Mutations in a nanobody modelled against a Rikenellaceae DUF6371 protein

The starting design is a 115-residue nanobody (VHH) modelled against a DUF6371 domain-containing protein from a Rikenellaceae bacterium. All structures and binding effects are computed estimates that await experimental testing.

Target: MEQTLGGDSTYRRWLCRTYGVKEARRIYIDYLIGGINDHVIFWQVDIKGRVRTGKIMAYDEATGKRRKDGASFDWVHAVMRREGILPEGWELTQCLYGEHLLPQRPTSRVAVVEAAKTAHVGAILMPWMVWVAVDSMSGLTAERLRPLKGRDVVLFPDEGKGYQMWSEKIASIAAEVGFSYRVSSFMEGREQGADIADLKKEAE

Starting design: EVQLVESGGGLVQAGESLRLSCAASGSIASAKAMGWYRQPPGKQREGVAAILKSGYTEYAESVKGRFAISKANAKNTVYLQMNSLRPEDTAVYYCKVLLNGRLYWGQGTQVTVSS

A model of the two together, with the target as the first chain:
Amino acid sequence: MEQTLGGDSTYRRWLCRTYGVKEARRIYIDYLIGGINDHVIFWQVDIKGRVRTGKIMAYDEATGKRRKDGASFDWVHAVMRREGILPEGWELTQCLYGEHLLPQRPTSRVAVVEAAKTAHVGAILMPWMVWVAVDSMSGLTAERLRPLKGRDVVLFPDEGKGYQMWSEKIASIAAEVGFSYRVSSFMEGREQGADIADLKKEAE
Amino acid sequence: EVQLVESGGGLVQAGESLRLSCAASGSIASAKAMGWYRQPPGKQREGVAAILKSGYTEYAESVKGRFAISKANAKNTVYLQMNSLRPEDTAVYYCKVLLNGRLYWGQGTQVTVSS
């Protein structure tokens, strides 16, 4: 992890161009963002500071959209497994992206999103909240959200199917883990001209 | 390319109200997000309030219930209504707008709250 920190990538250059160098630097430091071979690494670091894995991604520098080719996505643990460098007995245990930030701001409201990029944009625009991402389609689970116990949580699912699925699942998860929540909408920068749906619905 | 000009700041006593305006030189109807930020004397800039294109709003805990963010697309203006002002609200207030893939901000307006 440490050797990749702050490494250049198309994502880093896009973030700097779009939001300015000061905001981009803060996000890179806070989220421990890595880079290698023009790929960005979104490291999953848990509440105790342990590195669980990292999501390796390539972005288009001009548009900020994820690149579509087959070399644009991988996992650090998958690379290490293929290269035979994982310790014996190592088991994958993923955590929230940005989970390591939770102990630093224990009374701040927590925003939960699907993707790391969305978390970064949120942290730039609403820096008074702690932004975390589940970073997978099936990542909204009681186990993944365990660190949110006792927090005040706002969920910003992706529009459409993601919103419906999260709205249906969150009540039982919040009851099991023990946090207050509401579900809202946040527009990602992926679709120009699209409107953010205002979804202040009965998710309390 | 878009210029933002904040206005409405000034000196007031604790408990009074002020309304800040942020006038944009071009349309903000397509802006994805807008917000108010402040820099207290000798401190780092901090977030105050944000409004999304959809009208969804969020507030820093320290101002919730006292401040209200709004926008008037027809006037290309973002507002911050600040009620029940406290000396701790003393700061330079800045607006920021995320528009056309870029973040814009203005020079700020001074708000001073005396006890």

Numbering is sequential along each chain, with no antibody scheme applied. The binder's CDR2 lies over a largely nonpolar patch formed by target M126, W128, F156 and F186, with binder E58 forming salt bridges to target R109 and R182. Binder L98 and L103, in CDR3, rest against target Y19, and framework Y37 hydrogen-bonds to the backbone of target L125. Each candidate is made from, and compared with, the baseline: the best design so far.

1. Applied to the baseline, L103T is predicted to disfavor binding strongly. In CDR3, L103 lies against target Y19 and makes a backbone hydrogen bond with target T18. The variant has no reliable pose. The shorter, more polar threonine probably covers the aromatic ring less well.

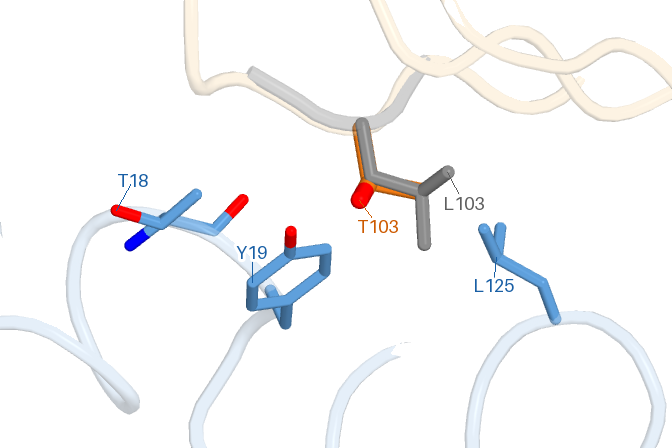
L103T overlaid on the baseline pose near target T18, Y19 and L125, with the old side chain gray, the new one orange and target residues blue. Only one of the repeated predictions is pictured each time, with dashes for its possible hydrogen bonds; the text goes by what most predictions agree on, which may be fewer bonds.

2. When A50D is modelled, the complex is greatly destabilized. The methyl group of this CDR2 alanine sits against target M126 and W128, whereas the variant cannot be placed with confidence. Burying a carboxylate between nonpolar side chains is likely to be costly.

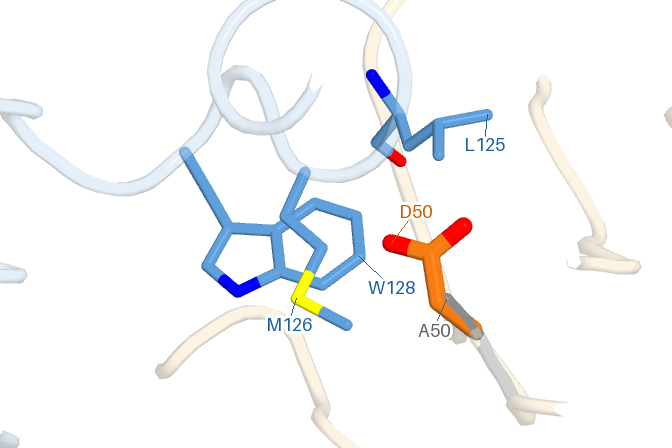
A50D overlaid on the baseline pose beside target L125, M126 and W128.

3. Predicted engagement of the target by the A50F variant wanes sharply, and no dependable pose emerges. Phenylalanine is chemically compatible with target M126 and W128, so the likelier difficulty is fitting a ring into the space alanine occupies.

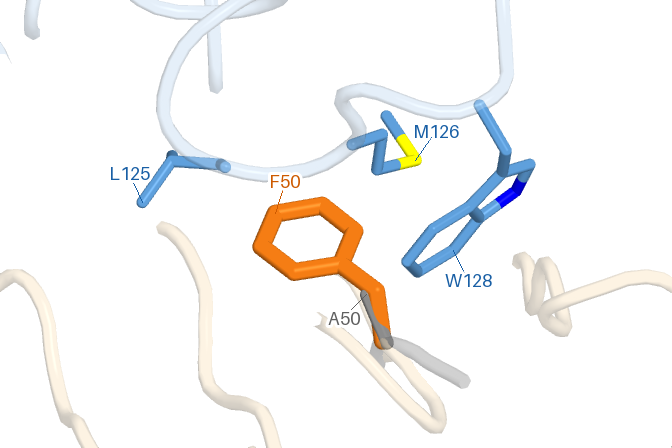
A50F with target L125, M126 and W128.

4. The binder carrying Y56V falls far short of the baseline in predicted binding. In CDR2, Y56 rests on target F156 and S184; with valine, the binder's position becomes uncertain. Valine may lack the reach and flat surface that this contact needs.

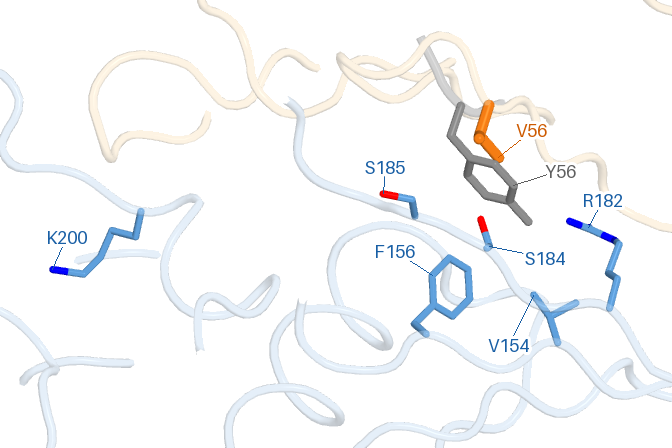
Y56V with target residues including F156, R182 and S184.

5. Modelled with the target, Y56L appears to be a much weaker binder, again without a reliable pose. A longer aliphatic side chain does not replace tyrosine against target F156 and S184, suggesting that the ring, its hydroxyl or both matter.

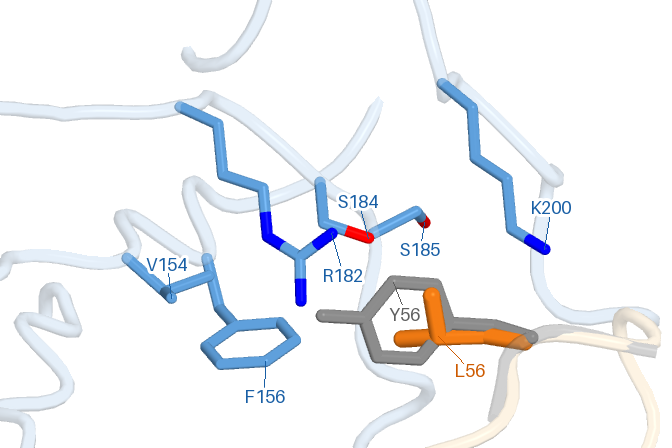
Y56L overlaid on the baseline pose near target F156, R182 and S184.

6. Y56G is predicted to disfavor binding. Glycine removes the side chain that meets target F156 and S184, and the pose is again unresolved. All three replacements point to a need for tyrosine's features, though the contacts do not explain why glycine costs less than valine or leucine.

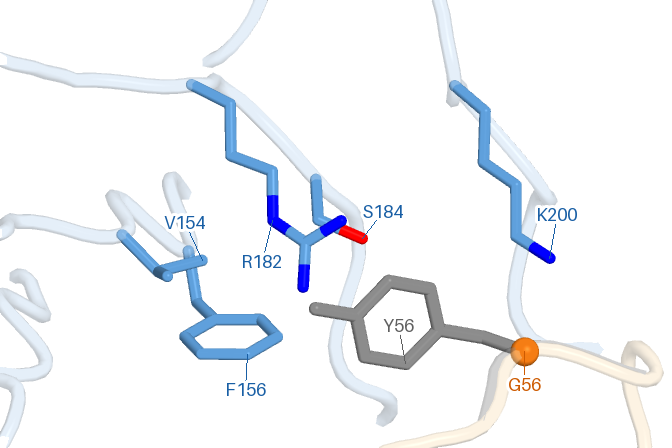
Y56G overlaid on the baseline pose near target F156, R182 and S184.

7. With K53Y, the modelled complex is essentially unaffected in stability. K53, in CDR2, has no persistent target contact, while Y53 lies against target M187 and forms a backbone hydrogen bond with target F186. These contacts bring no clear advantage, and lysine is retained.

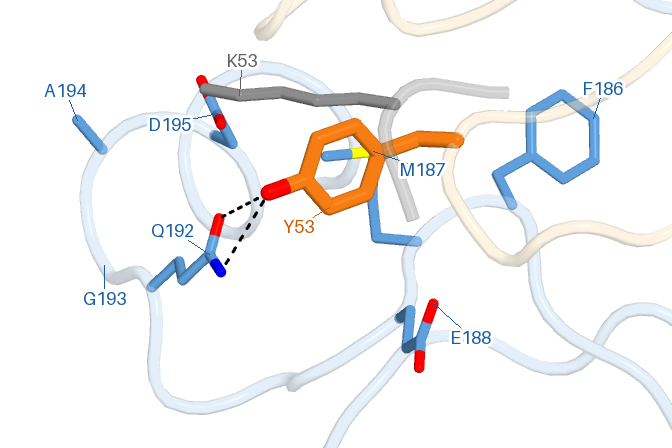
K53Y with target residues including F186, M187 and E188.

8. Computed engagement by the S54I variant drops steeply. S54, also in CDR2, makes no lasting target contact, yet isoleucine leaves the binder without a credible pose. Lost contacts cannot explain this; a larger side chain may crowd the interface or distort the loop.

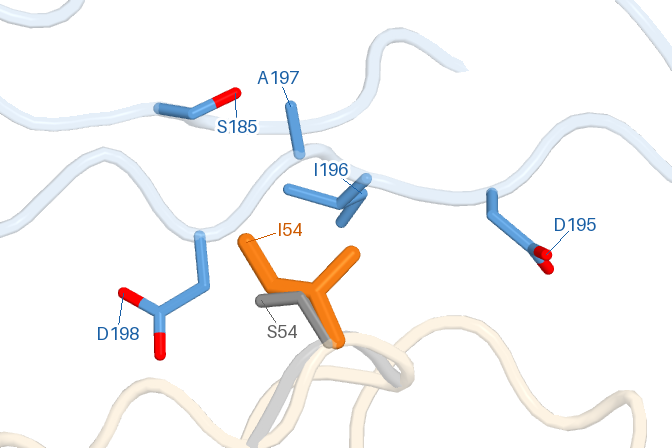
S54I overlaid on the baseline pose near target S185, D195 and I196.

9. The binder carrying M34A, N100G, G101S and L103T is predicted to underperform the baseline by a wide margin, and its pose is undetermined. M34 in CDR1 and N100 in CDR3 have no regular target contacts, G101 grazes target T18, and L103 meets target T18 and Y19. L103T is damaging alone and could account for the result, but the other effects cannot be separated.

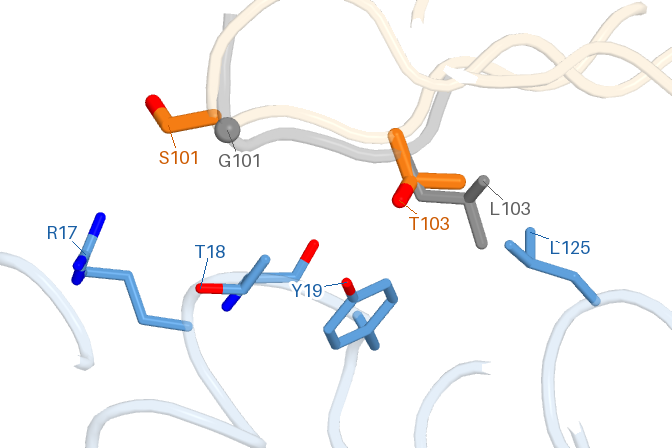
G101S and L103T overlaid on the baseline pose near target R17, T18, Y19 and L125.

10. In the model, S54Y appears to bind far more weakly. As with isoleucine, replacing a serine that has no stable contact leaves no trustworthy pose. Aliphatic and aromatic replacements both fare badly, suggesting that this position needs to stay small.

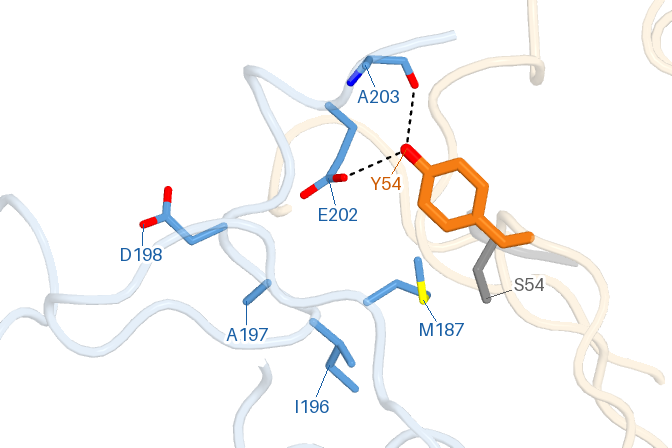
S54Y with target residues including M187, I196 and D198.

11. T57I is predicted to favor binding. Neither residue at this CDR2 position contacts the target consistently, but the pose shifts: binder Y56 gains contact with target M126, and binder A60 leaves target W128. The benefit is presumably indirect, through the seating of CDR2. T57I enters the baseline.

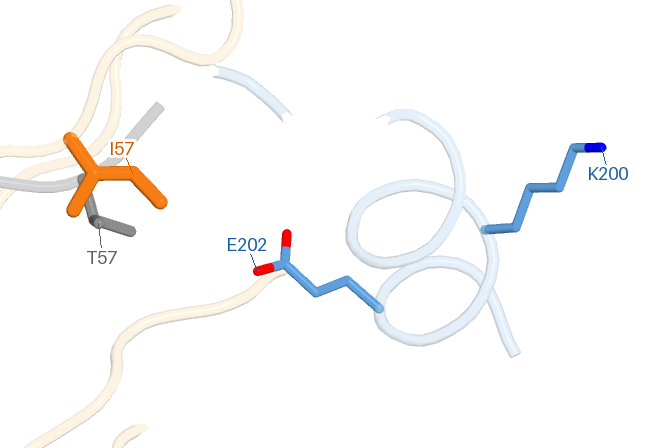
T57I with target K200 and E202.

12. When A33V, E58D, N100G and G101S are modelled together, the complex is stabilized. In CDR1, V33 keeps alanine's contact with target L125 and also reaches target F186. The shorter D58 retains the salt bridge to target R109 and the contact with W128, but gives up packing against R109, M126 and M129. Position 100 stays clear of the target, and S101 brushes target T63 as well as T18. Elsewhere, binder Y37 and L103 settle against target L125 and binder S54 meets target S185, while binder K53 loses a contact with target M187. Fuller nonpolar coverage may help, but no single mutation can be credited. All four are carried forward.

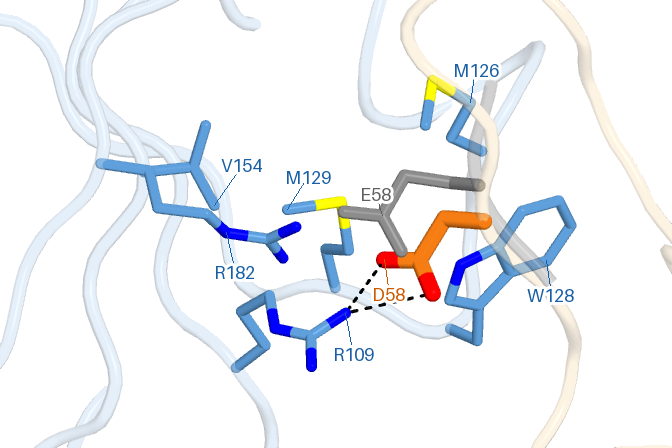
E58D with target residues including R109, W128 and R182.

13. Predicted engagement by the A50G variant wanes markedly. Glycine only skims target M126 and W128, and new contacts from binder K53 to target F186 and M187 do not compensate. With the aspartate and phenylalanine results, this suggests a nonpolar space closely matched to a methyl group.

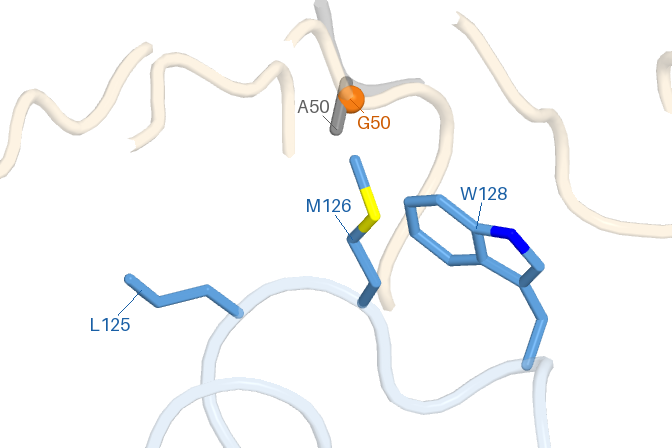
A50G with target L125, M126 and W128.

14. The binder carrying L52K lags far behind the baseline in computed binding. In CDR2, L52 nestles among target M126, F156 and F186, whereas the lysine variant finds no reliable pose. This hydrophobic cluster probably cannot accommodate a charge.

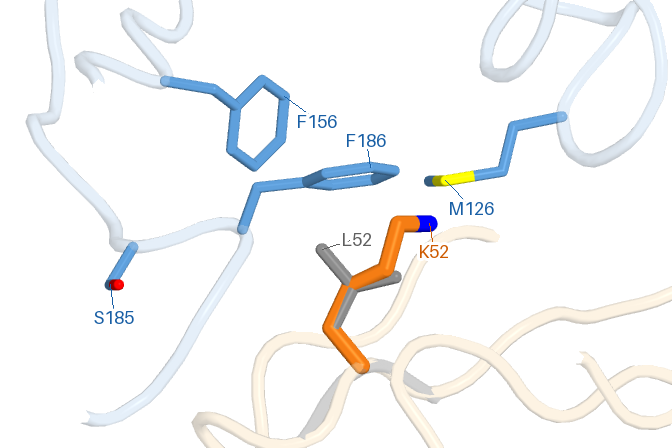
L52K overlaid on the baseline pose near target M126, F156, S185 and F186.

15. L52M is modelled as a weaker binder. Methionine keeps leucine's contacts with target M126, F156 and F186, although binder Y56 loses its contact with target S184. A nonpolar residue is less damaging than lysine, but branched leucine seems to fit better than a flexible, unbranched chain.

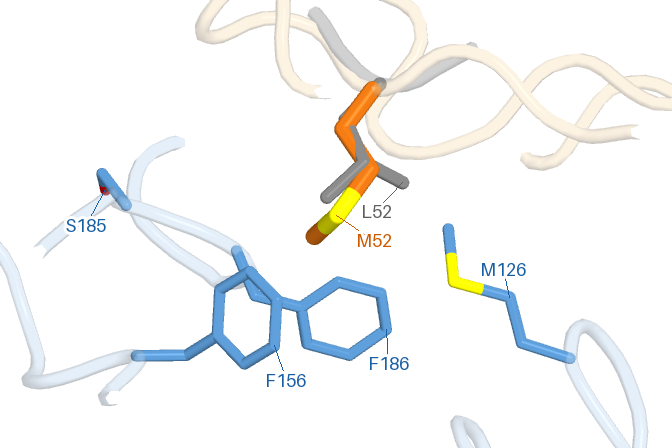
L52M with target M126, F156, S185 and F186.

16. S101G, which restores the original CDR3 residue, is predicted to favor binding. Glycine drops the faint contact with target T63 and keeps that with T18. Binder K32 now meets target F186, and binder K53 gains a backbone hydrogen bond to F186 and packing against M187, while binder S54 loses its packing on target S185. Glycine's conformational freedom may let the binder settle better, and candidate 12 probably improved despite G101S. The reversion joins the baseline.

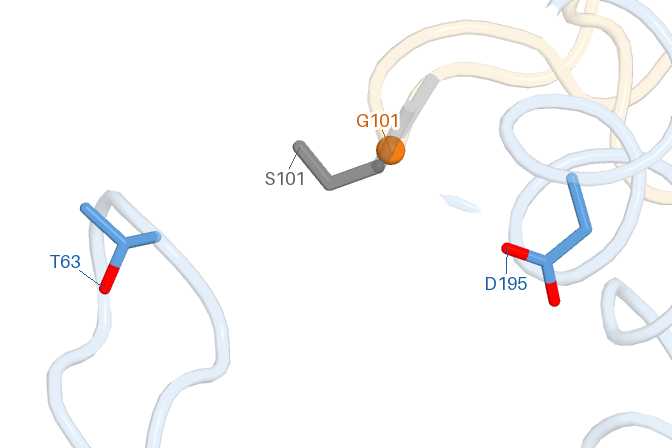
S101G with target T63 and D195.

17. Modelling V33L destabilizes the complex. Leucine adds target M126 to valine's contacts with L125 and F186. Binder S54 gains a hydrogen bond to target S184, and binder Y56 reaches M126. However, binder L52 loses M126, binder K32 loses F186, and the backbone bond from binder K53 to F186 disappears. The larger side chain seems to displace its neighbors.

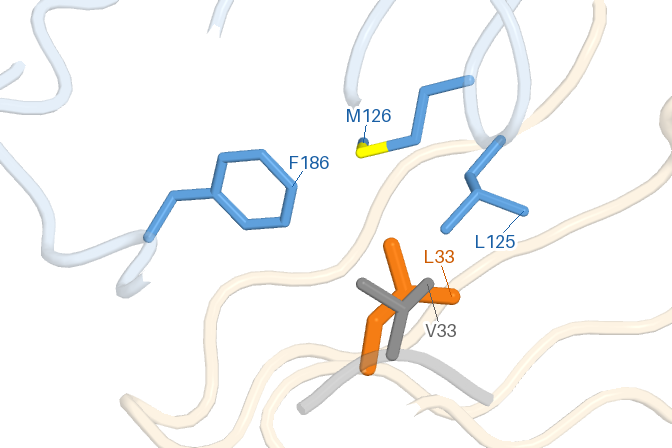
V33L with target L125, M126 and F186.

18. Predicted engagement by the D58M variant declines sharply, with no well-defined pose. D58 forms a salt bridge with target R109 and both hydrogen-bonds to and lies against target W128. Methionine could offer packing but lacks the carboxylate, whose loss is the likely cause.

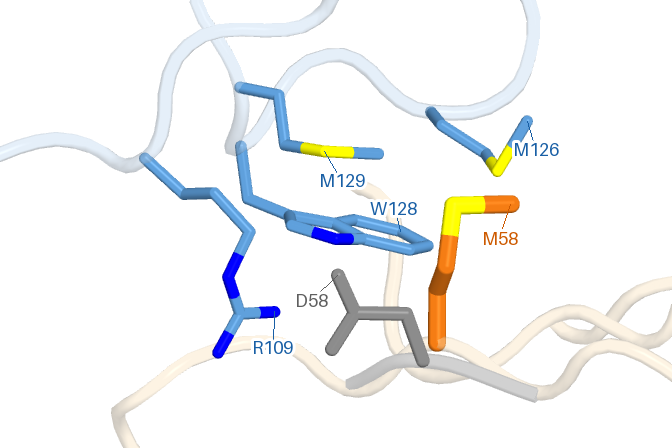
D58M overlaid on the baseline pose near target R109, M126, W128 and M129.

The best design overall is candidate 16, which carries A33V, T57I, E58D and N100G. It has a confidently modelled interface and is predicted to bind far better than the starting design.

Final design: EVQLVESGGGLVQAGESLRLSCAASGSIASAKVMGWYRQPPGKQREGVAAILKSGYIDYAESVKGRFAISKANAKNTVYLQMNSLRPEDTAVYYCKVLLGGRLYWGQGTQVTVSS

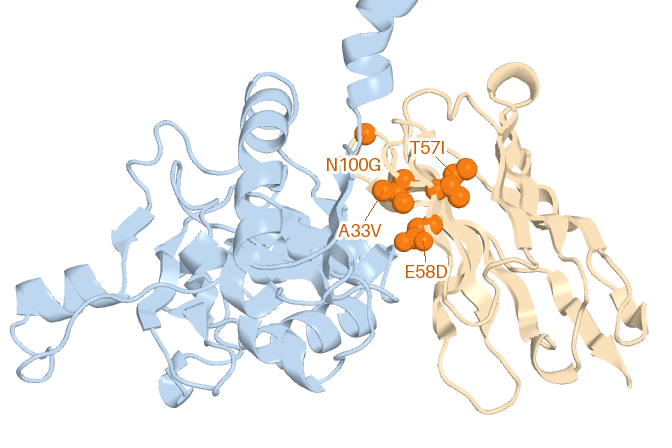
The final complex, with the target pale blue, the binder pale orange and side chains that differ from the start as orange spheres.

The predictions favor a binder that closely fits the target's nonpolar patch of L125, M126, W128, F156 and F186. On the binder, this means alanine at 50, leucine at 52 and valine rather than leucine at 33. Position 56 favors tyrosine, which in the final model lies on target V154 and F156 and hydrogen-bonds to R182. Position 58 favors an acidic residue facing target R109, and 103 favors leucine against target Y19. Serine suits 54, where it finally hydrogen-bonds to the target backbone at S185 and F186. Isoleucine at 57 and glycine at 101 appear to help indirectly, while 53 accepts lysine or tyrosine. The changes to avoid are charge at 50 or 52, a larger or absent side chain at 50, bulk at 54, and loss of the tyrosine at 56, the carboxylate at 58 or the leucine at 103.